Student: The target is a deazaflavin-dependent oxidoreductase of the nitroreductase family, from Actinomycetota: MGLRRAAIKTMGRAHRLVYRASGGRVLGRVAGMPVLLLTTTGRRTGTARTTPLTYFRDGDDLLVVGSNGGEERAPGWLLNLRAHPEATVTIGRERHEVTARTAGAEERARLWPAIVATYPGYAAYERRTTRAIPVVVLARARPGG

The starting design is an 80-residue minibinder: SSVEAYLKKFKKFLTGLGIELTEEELKELGQALIDYKKAYDKVVKELGPITSDEDVELFSFLREAASEIFDNPDFLGFFQ

Computed backbone of the complex, before any changes:
């Protein structure tokens, strides 16, 4: 039965249309947290896959959390980024090319307290899962020096 | 009906933001919102946990986003 999968596809398509049509003014925050659209290369299909995610900032970098709601299985967008780290981020009407990397242990330790302060649910997810919940850094493309 | 009323208010809101949509874009948005609400209503009526998909976080996010549009009188009142 693909009922939940069909619902996810329908809701995702509608969310993207509403977000894009409003320039992120509608559905650009959910549960008080800011939202971007992340477009990755599907690891199985090679086609573009767009997912809304809450995000955080660290200077010019964007941060997304691979919690998958506390599930042991990594979210699909993270698996896509592991296979192909170049991606596109839409924030409002602006589109940015990014390269993804997972924060190392020291960097994660620096970033995690502010992330949990914003959404304490991530700490609860970490307690329920045996895998480390990664912080993914989306570094925006910059001209070479 | 209620989706149609919402779409009319949403179009007015977007126009106030300086966002103009073609007739084709409006039809696509309207159908997408109808489909979104149908999918949301089906999910809301289902009481079991979300355990079968690798995209559990995405599904939960989209349910929360839908509730902010379709069940939140403060959001709907924003368009009045």
């Amino acid at each position: 039965m693909g009922l939940r999968r069909a619902a996810i596809k329908t809701m995702g398509r509608a969310h993207r249309l509403v977000y894009r049509a409003s320039g992120g003014r509608v559905l650009g925050r959910v549960a008080g947290m800011p939202v971007l659209l992340l477009t990755t290369t599907g690891r199985r299909t090679g086609t573009a896959r767009t997912t809304p995610l809450t995000y955080f900032r660290d200077g010019d970098d964007l941060l997304v959390v691979g919690s998958n709601g506390g599930e042991e299985r990594a979210p699909g967008w993270l698996l896509n980024l592991r296979a192909h780290p170049e991606a596109t981020v839409t924030i409002g009407r602006e589109r940015h090319e990014v390269t993804a990397r997972t924060a190392g242990a020291e960097e994660r330790a620096r970033l995690w307290p502010a992330i949990v302060a914003t959404y304490p649910g991530y700490a609860a997810y970490e307690r329920r899962t045996t895998r480390a919940i990664p912080v993914v850094v989306l570094a925006r493309a910059r001209p070479g020096g | 009906s209620s989706v149609e009323a919402y779409l009319k208010k949403f179009k007015k809101f977007l126009t106030g933001l300086g966002i103009e949509l073609t007739e084709e874009e409006l039809k696509e948005l309207g159908q997408a919102l109808i489909d979104y609400k149908k999918a949301y209503d089906k999910v809301v009526k289902e009481l079991g946990p979300i355990t079968s998909d690798e995209d559990v976080e995405l599904f939960s996010f989209l349910r929360e986003a839908a509730s902010e549009i379709f069940d939140n009188p403060d959001f709907l009142g924003f368009f009045q």

Where do they meet?

Tutor: The binder's second helix lies along a largely nonpolar helical face of the target, including Ala7, Met11, Ala14 and Val18. Its third helix reaches target Ile8, His15, Val30, Val35, Pro52 and Asn68. The structures, and the effect of every replacement, are computed predictions rather than measurements.

Student: Does the p.Phe59Lys variant lose affinity for the target?

Tutor: Yes, predicted affinity falls sharply. Phe59, in the binder's third helix, rests against target Ile8, and with lysine no reliable binding arrangement emerges. A charge is probably unwelcome beside that hydrocarbon side chain.

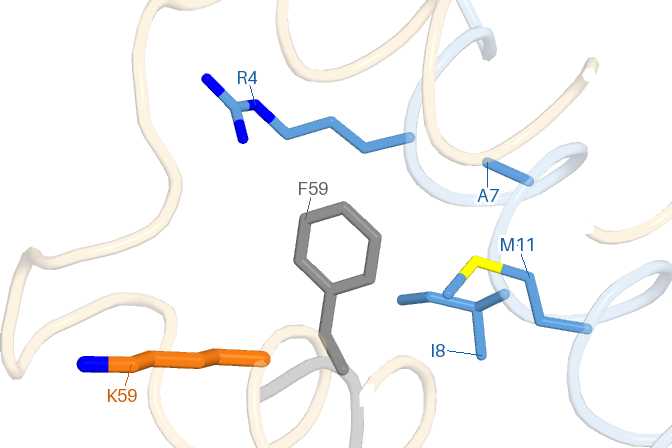
The p.Phe59Lys replacement overlaid on the earlier pose near target Ile8 and Met11, with the old side chain gray, the new one orange and target residues blue. Each close-up shows one of several predicted models, with close polar atoms joined by dashes; a bond that most other predictions lack is treated as absent in the text.

Student: Does p.Val3Arg improve the interface?

Tutor: Yes, predicted binding improves, making this the best design so far. Neither residue at this position in the binder's first helix touches the target consistently, so the contacts don't explain the gain.

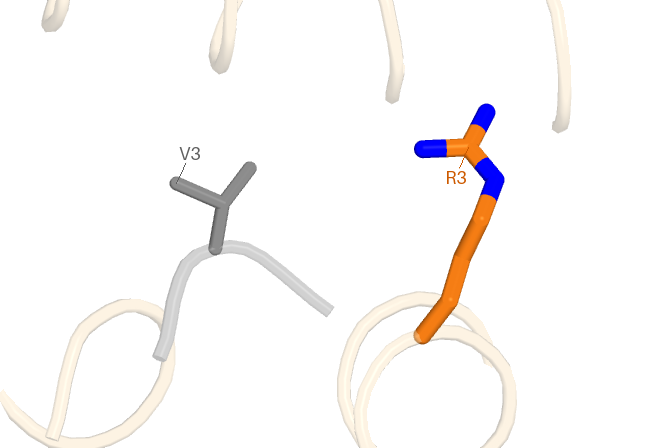
The p.Val3Arg replacement, with no target residue near enough to draw.

Student: Comment on whether p.Phe61Trp favors or disfavors binding.

Tutor: It strongly disfavors modelled binding. The binder's Phe61, on the third helix, nestles among target His15, Val30, Val35, Pro52 and Thr54. The variant cannot be placed with confidence, suggesting that tryptophan's double ring is too large for this pocket.

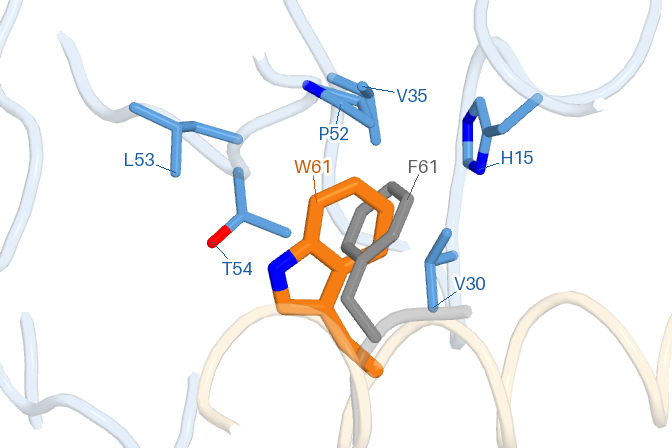
The p.Phe61Trp replacement among target His15, Val30, Val35 and Pro52.

Student: I was wondering whether p.Leu47Asn + p.Glu54Gln + p.Phe61Lys makes this a weaker binder.

Tutor: Yes, it is predicted to be much weaker. Binder loop residue Leu47 only grazes target Arg4, and Glu54 has no stable partner in the best design so far. The variant sits differently, with none of the new residues holding a contact. Losing the pocket-filling ring of Phe61 is the likeliest cause, though it isn't isolated.

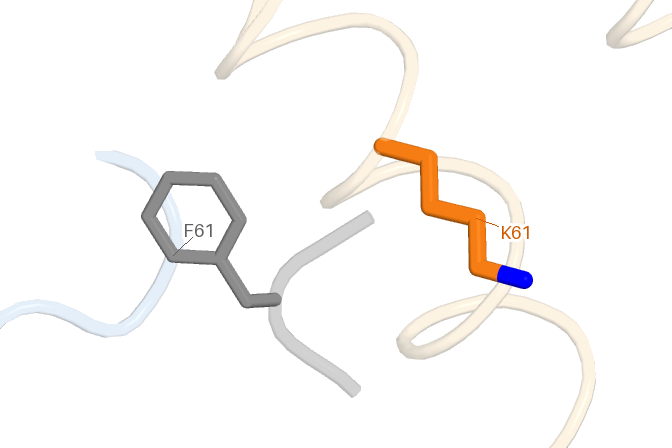
The p.Phe61Lys replacement in the variant's pose, with no target residue within drawing range.

Student: Would you expect p.Leu33Met + p.Lys42Ala + p.Glu64Ser to loosen the binder's hold?

Tutor: No, the expected hold is about the same, and the replacements aren't kept. Methionine covers target Val18 as leucine does. The shorter Ala42 and Ser64 only brush target Leu3 and Val30, respectively, and binder Tyr40 leaves target Met11. The packing given up seems dispensable in this combination.

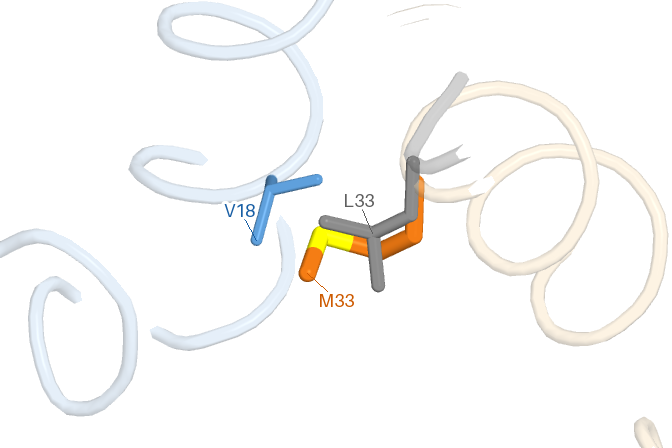
The p.Leu33Met replacement beside target Val18.

Student: Is binding lower or higher after p.Leu33Phe + p.Asp53Tyr + p.Leu62Lys?

Tutor: Far lower in the prediction, with no dependable pose. Beforehand, binder Leu33 meets target Val18, Asp53 skims target Arg73, and Leu62 lies against target Met11, Gly12 and His15. Burying lysine in that last patch is plausibly costly, but either new ring could contribute.

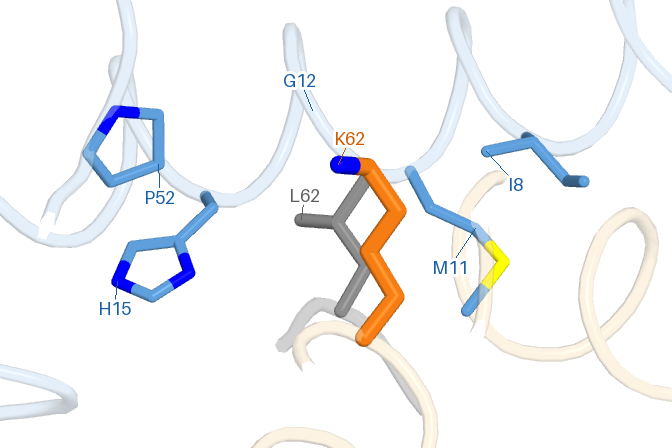
The p.Leu62Lys replacement facing target Met11, Gly12 and His15.

Student: Does the p.Lys42Ser + p.Glu54Ile variant lose affinity?

Tutor: Yes, much of the computed affinity is lost, and no convincing complex forms. Binder Lys42 leans on target Leu3, while Glu54 lacks a lasting contact, which hardly explains such a drop. An exposed isoleucine might unsettle the binder's loop, but that is conjecture.

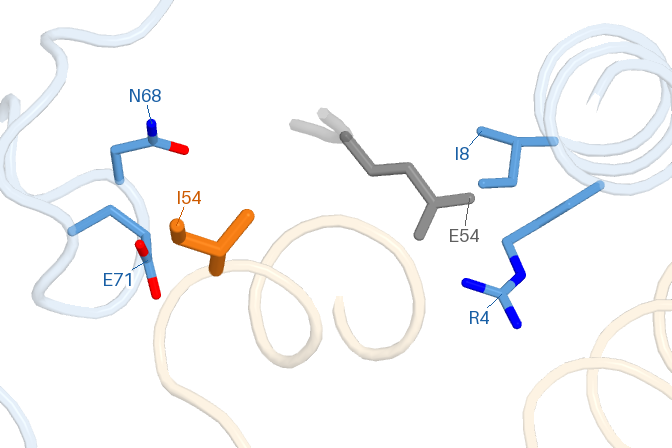
The p.Glu54Ile replacement overlaid on the earlier pose, with target Arg4, Ile8, Asn68 and Glu71.

Student: Does p.Glu46Lys + p.Leu62Val improve complementarity?

Tutor: No, modelled binding worsens greatly, and the placement becomes uncertain. Lysine puts a positive charge near target Arg4, which binder Glu46 just reaches. Valine is shorter than leucine and less suited to a helix, so it may underfill the patch at target Met11, Gly12 and His15. Either replacement could be responsible.

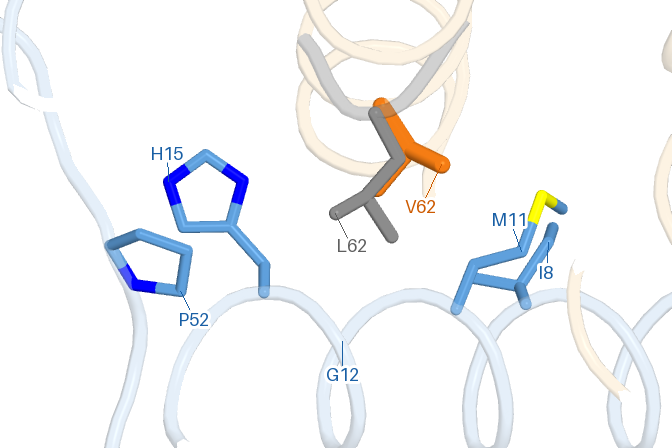
The p.Leu62Val replacement near target Met11, Gly12 and His15.

Student: Does p.Ala39Met favor or disfavor binding?

Tutor: It heavily disfavors predicted binding. Ala39, in the binder's second helix, fits against target Ala7, Thr10 and Met11, and methionine leaves no credible pose. The helices probably approach too closely here to admit a long side chain.

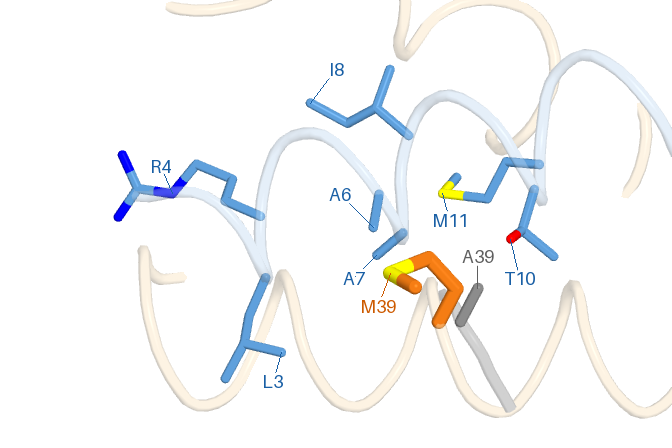
The p.Ala39Met replacement overlaid on the earlier pose, with target Ala7, Thr10 and Met11.

Student: Might p.Leu33Met + p.Phe59Thr + p.Glu64Ser make this a weaker binder?

Tutor: Not weaker; it is predicted to be stronger, and all three join Arg3 in the best design so far. Met33 and Thr59 preserve the contacts with target Val18 and Ile8, while Ser64 eases off target Val30. Binder Leu47 gains packing with target Leu3 and a backbone hydrogen bond to Arg4, although binder Leu58 and Phe61 lose target Ile8 and Thr54, respectively. The earlier neutral variant containing Met33 and Ser64 points toward Thr59, but it also carried Ala42, so the credit remains uncertain.

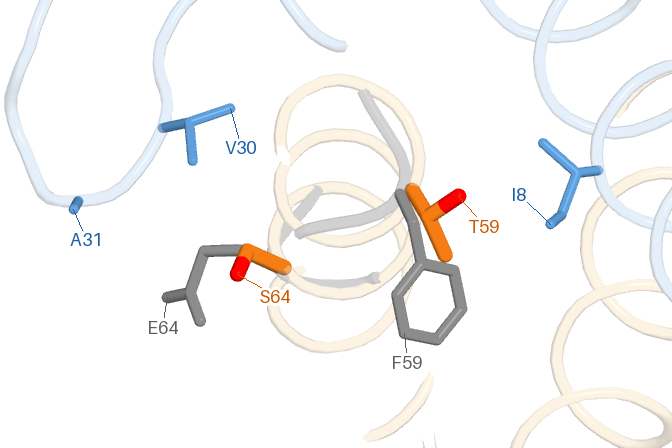
The p.Phe59Thr + p.Glu64Ser replacements with target Ile8, Val30 and Ala31.

Student: Would you expect p.Glu28Thr + p.Met33Phe to loosen the hold?

Tutor: Yes, the modelled hold loosens. Yet the binder's second helix gains contacts: Thr28 settles against target Leu17, which glutamate only grazes, Ala32 reaches it too, and Phe33 touches target Val26 as well as Val18. These contacts don't account for the decline.

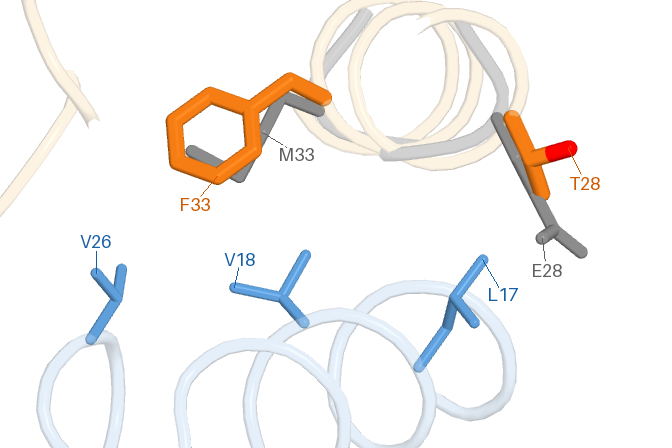
The p.Glu28Thr + p.Met33Phe replacements with target Leu17, Val18 and Val26.

Student: Is binding lower or higher after p.Ala32Val + p.Val56Lys + p.Glu57Asn?

Tutor: Much lower, as computed, with no trustworthy arrangement. Binder Ala32 sits against target Ala14, Val56 against target Glu71, and Glu57 hydrogen-bonds with target Asn68 and Trp77. Valine might crowd the helices and asparagine might disrupt those bonds, but the effects can't be separated.

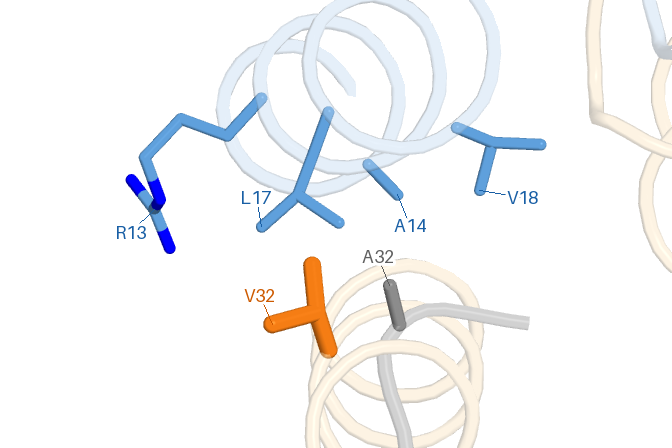
The p.Ala32Val replacement overlaid on the earlier pose, with target Ala14, Leu17 and Val18.

Student: Does the p.Leu21Val + p.Glu68Asp variant lose affinity?

Tutor: No, it gains predicted affinity and becomes the best design so far. In a binder loop, Val21 gives up a faint contact with target Ala21. Asp68 keeps glutamate's hydrogen bond to the backbone of target Ala31 while shedding its packing against Val30, and binder Phe61 picks up target Leu53. The shorter acid may let the third helix seat better, though neither replacement appears alone.

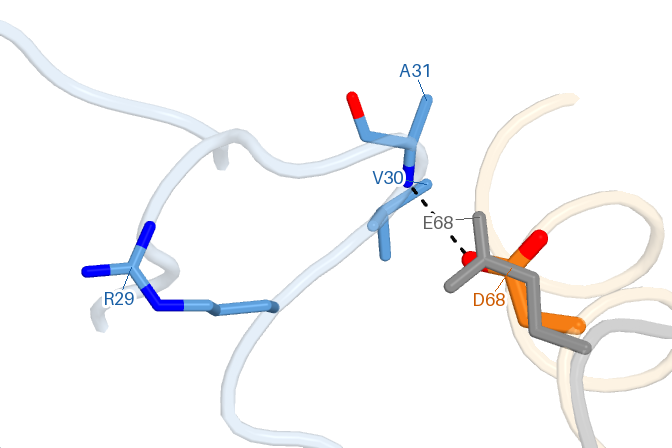
The p.Glu68Asp replacement beside target Arg29, Val30 and Ala31.

Student: Does p.Leu62Tyr improve complementarity?

Tutor: No, predicted binding worsens. Tyrosine retains target Met11, Gly12 and His15 and adds Ile8 and Pro52, but other contacts rearrange. Binder Tyr36 gains a hydrogen bond to target His15, for example, whereas binder Tyr40, Glu57 and Leu58 lose target Met11, Trp77 and Pro52, respectively. The larger ring seems to fit at its neighbors' expense.

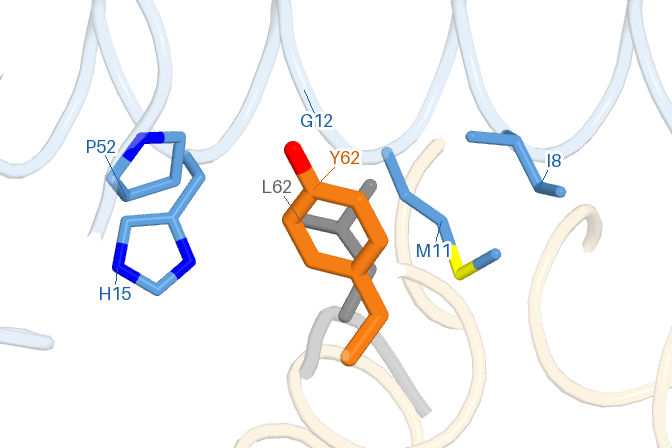
The p.Leu62Tyr replacement among target Ile8, Met11, Gly12, His15 and Pro52.

Student: Comment on whether p.Asp55Tyr favors or disfavors binding.

Tutor: It greatly disfavors computed binding, leaving the pose unresolved. Binder Asp55 makes only glancing contact with target Asn68, which explains little. Aspartate often stabilizes the start of a helix, and it may do so here, just before the binder's third.

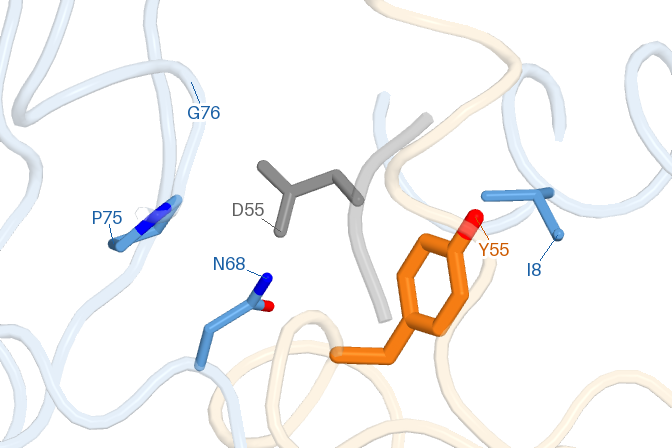
The p.Asp55Tyr replacement overlaid on the earlier pose, with target Ile8, Asn68 and Pro75.

Student: Can you tell me whether p.Ile19Glu makes this a weaker binder?

Tutor: Yes, far weaker in the prediction. Binder loop residue Ile19 lies against target Ser22 and Arg25. Glutamate keeps those contacts and adds salt bridges to target Arg25 and Arg93. Such pairs compete with water, and they may not repay the loss of isoleucine's nonpolar packing.

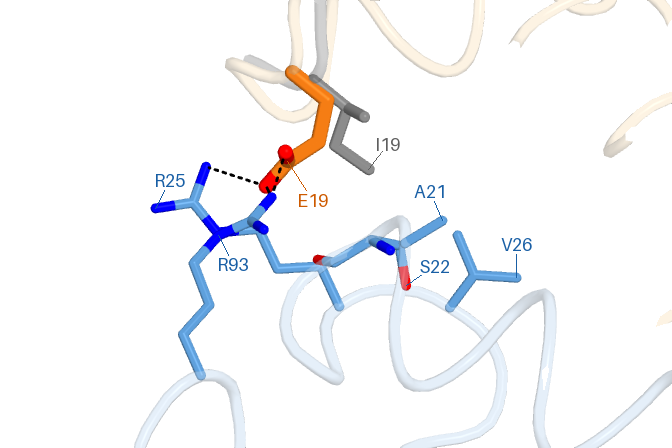
The p.Ile19Glu replacement near target Ser22, Arg25 and Arg93.

Student: Would you expect p.Phe61Trp to loosen the hold of the best design so far, given the intervening replacements?

Tutor: Yes, the predicted hold again loosens severely. Binder Phe61 now occupies the pocket of target His15, Val30, Val35, Pro52 and Leu53. With tryptophan the binder shifts, the ring finds no stable partner, and contacts with target Arg4, Met11 and Leu17 are lost elsewhere. The pocket still appears too small.

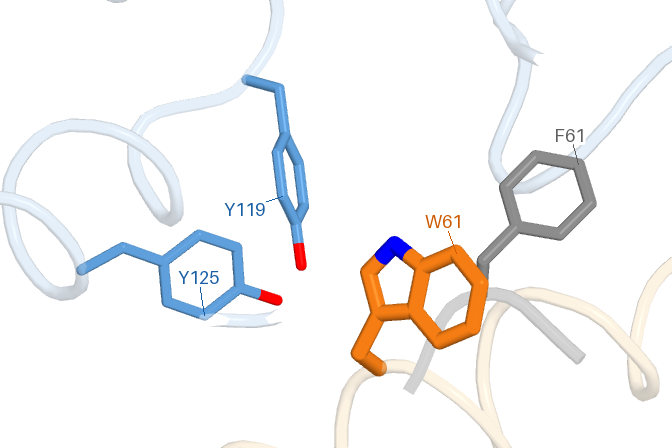
The p.Phe61Trp replacement in the variant's pose, with target Tyr119 and Tyr125.

Student: Is binding lower or higher after p.Phe61Trp + p.Ile69Phe?

Tutor: Modelled binding is far lower. Trp61 touches target Gly12, His15 and Pro52 but misses Val30, Val35 and Leu53, while Phe69 loses isoleucine's contact with target Leu27. The hydrogen bonds to target Trp77 and Ala31 also disappear. Since tryptophan alone does badly, this says little about Phe69.

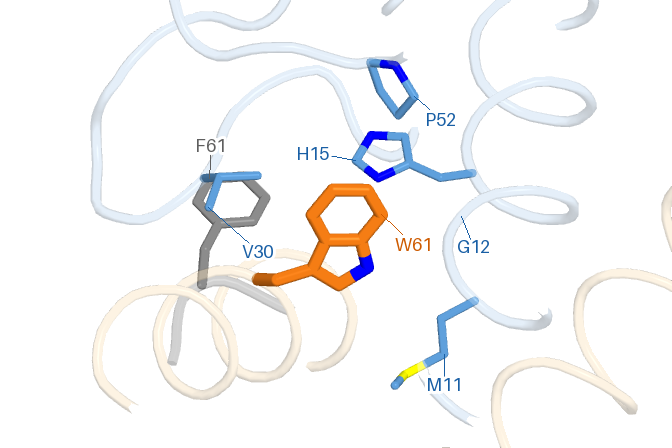
The p.Phe61Trp replacement in the variant's pose, with target Gly12, His15 and Pro52.

Student: Does the p.Leu29Ala + p.Met33Glu + p.Glu57Leu variant lose affinity?

Tutor: Yes, predicted affinity drops steeply, and no clear pose remains. Alanine shortens the side chain covering target Leu17, Val18 and Ala21, glutamate brings charge to target Val18, and leucine cannot reproduce Glu57's hydrogen bond to target Trp77. Any of these could hurt.

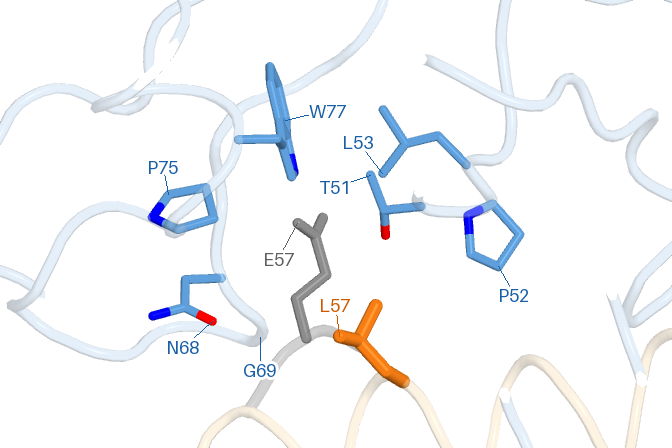
The p.Glu57Leu replacement overlaid on the earlier pose, with target Pro52, Asn68 and Trp77.

Student: Which design is best overall?

Tutor: The one carrying p.Val3Arg + p.Leu21Val + p.Leu33Met + p.Phe59Thr + p.Glu64Ser + p.Glu68Asp. It is predicted to bind far better than the starting design, with a confidently modelled interface. Its sequence is: SSREAYLKKFKKFLTGLGIEVTEEELKELGQAMIDYKKAYDKVVKELGPITSDEDVELTSFLRSAASDIFDNPDFLGFFQ

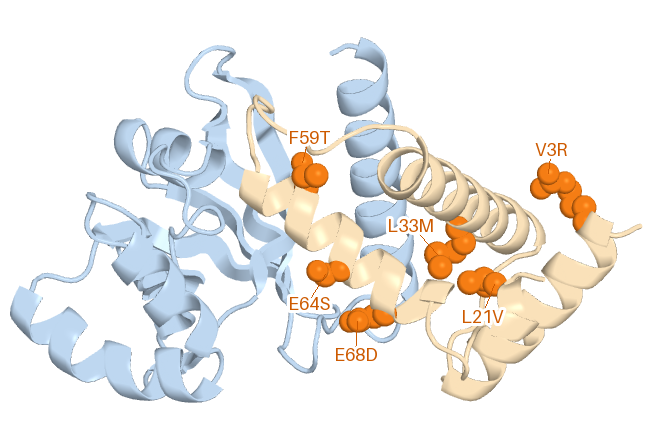
The whole final complex, with the target pale blue, the binder pale orange and side chains that differ from the start as orange spheres.

Student: What does this target want from a binder?

Tutor: The predictions favor a closely sized nonpolar core. On the binder's third helix, that means Phe61 in the pocket around target Val30, Val35 and Pro52, and Leu62 against target Met11, Gly12 and His15. On the second helix, they favor a small Ala39, with Leu29, Ala32, Met33, Tyr36 and Tyr40 lining the target's helical face. Binder Ile19 is best left nonpolar.

Around that core, the favored design has Thr59 against target Ile8, Glu57 hydrogen-bonded to target Trp77, and Asp68 to the backbone of target Ala31, although the evidence for these comes from combined replacements. It also keeps binder Arg3 and Asp55, which matter despite little or no contact.

The predictions argue against tryptophan at binder position 61, tyrosine at 55 or 62, methionine at 39, lysine at 59 and glutamate at 19. Less directly, they discourage lysine at 61 or 62 and valine at 62. Overall, they favor preserving the fit of the core over adding bulk or salt bridges.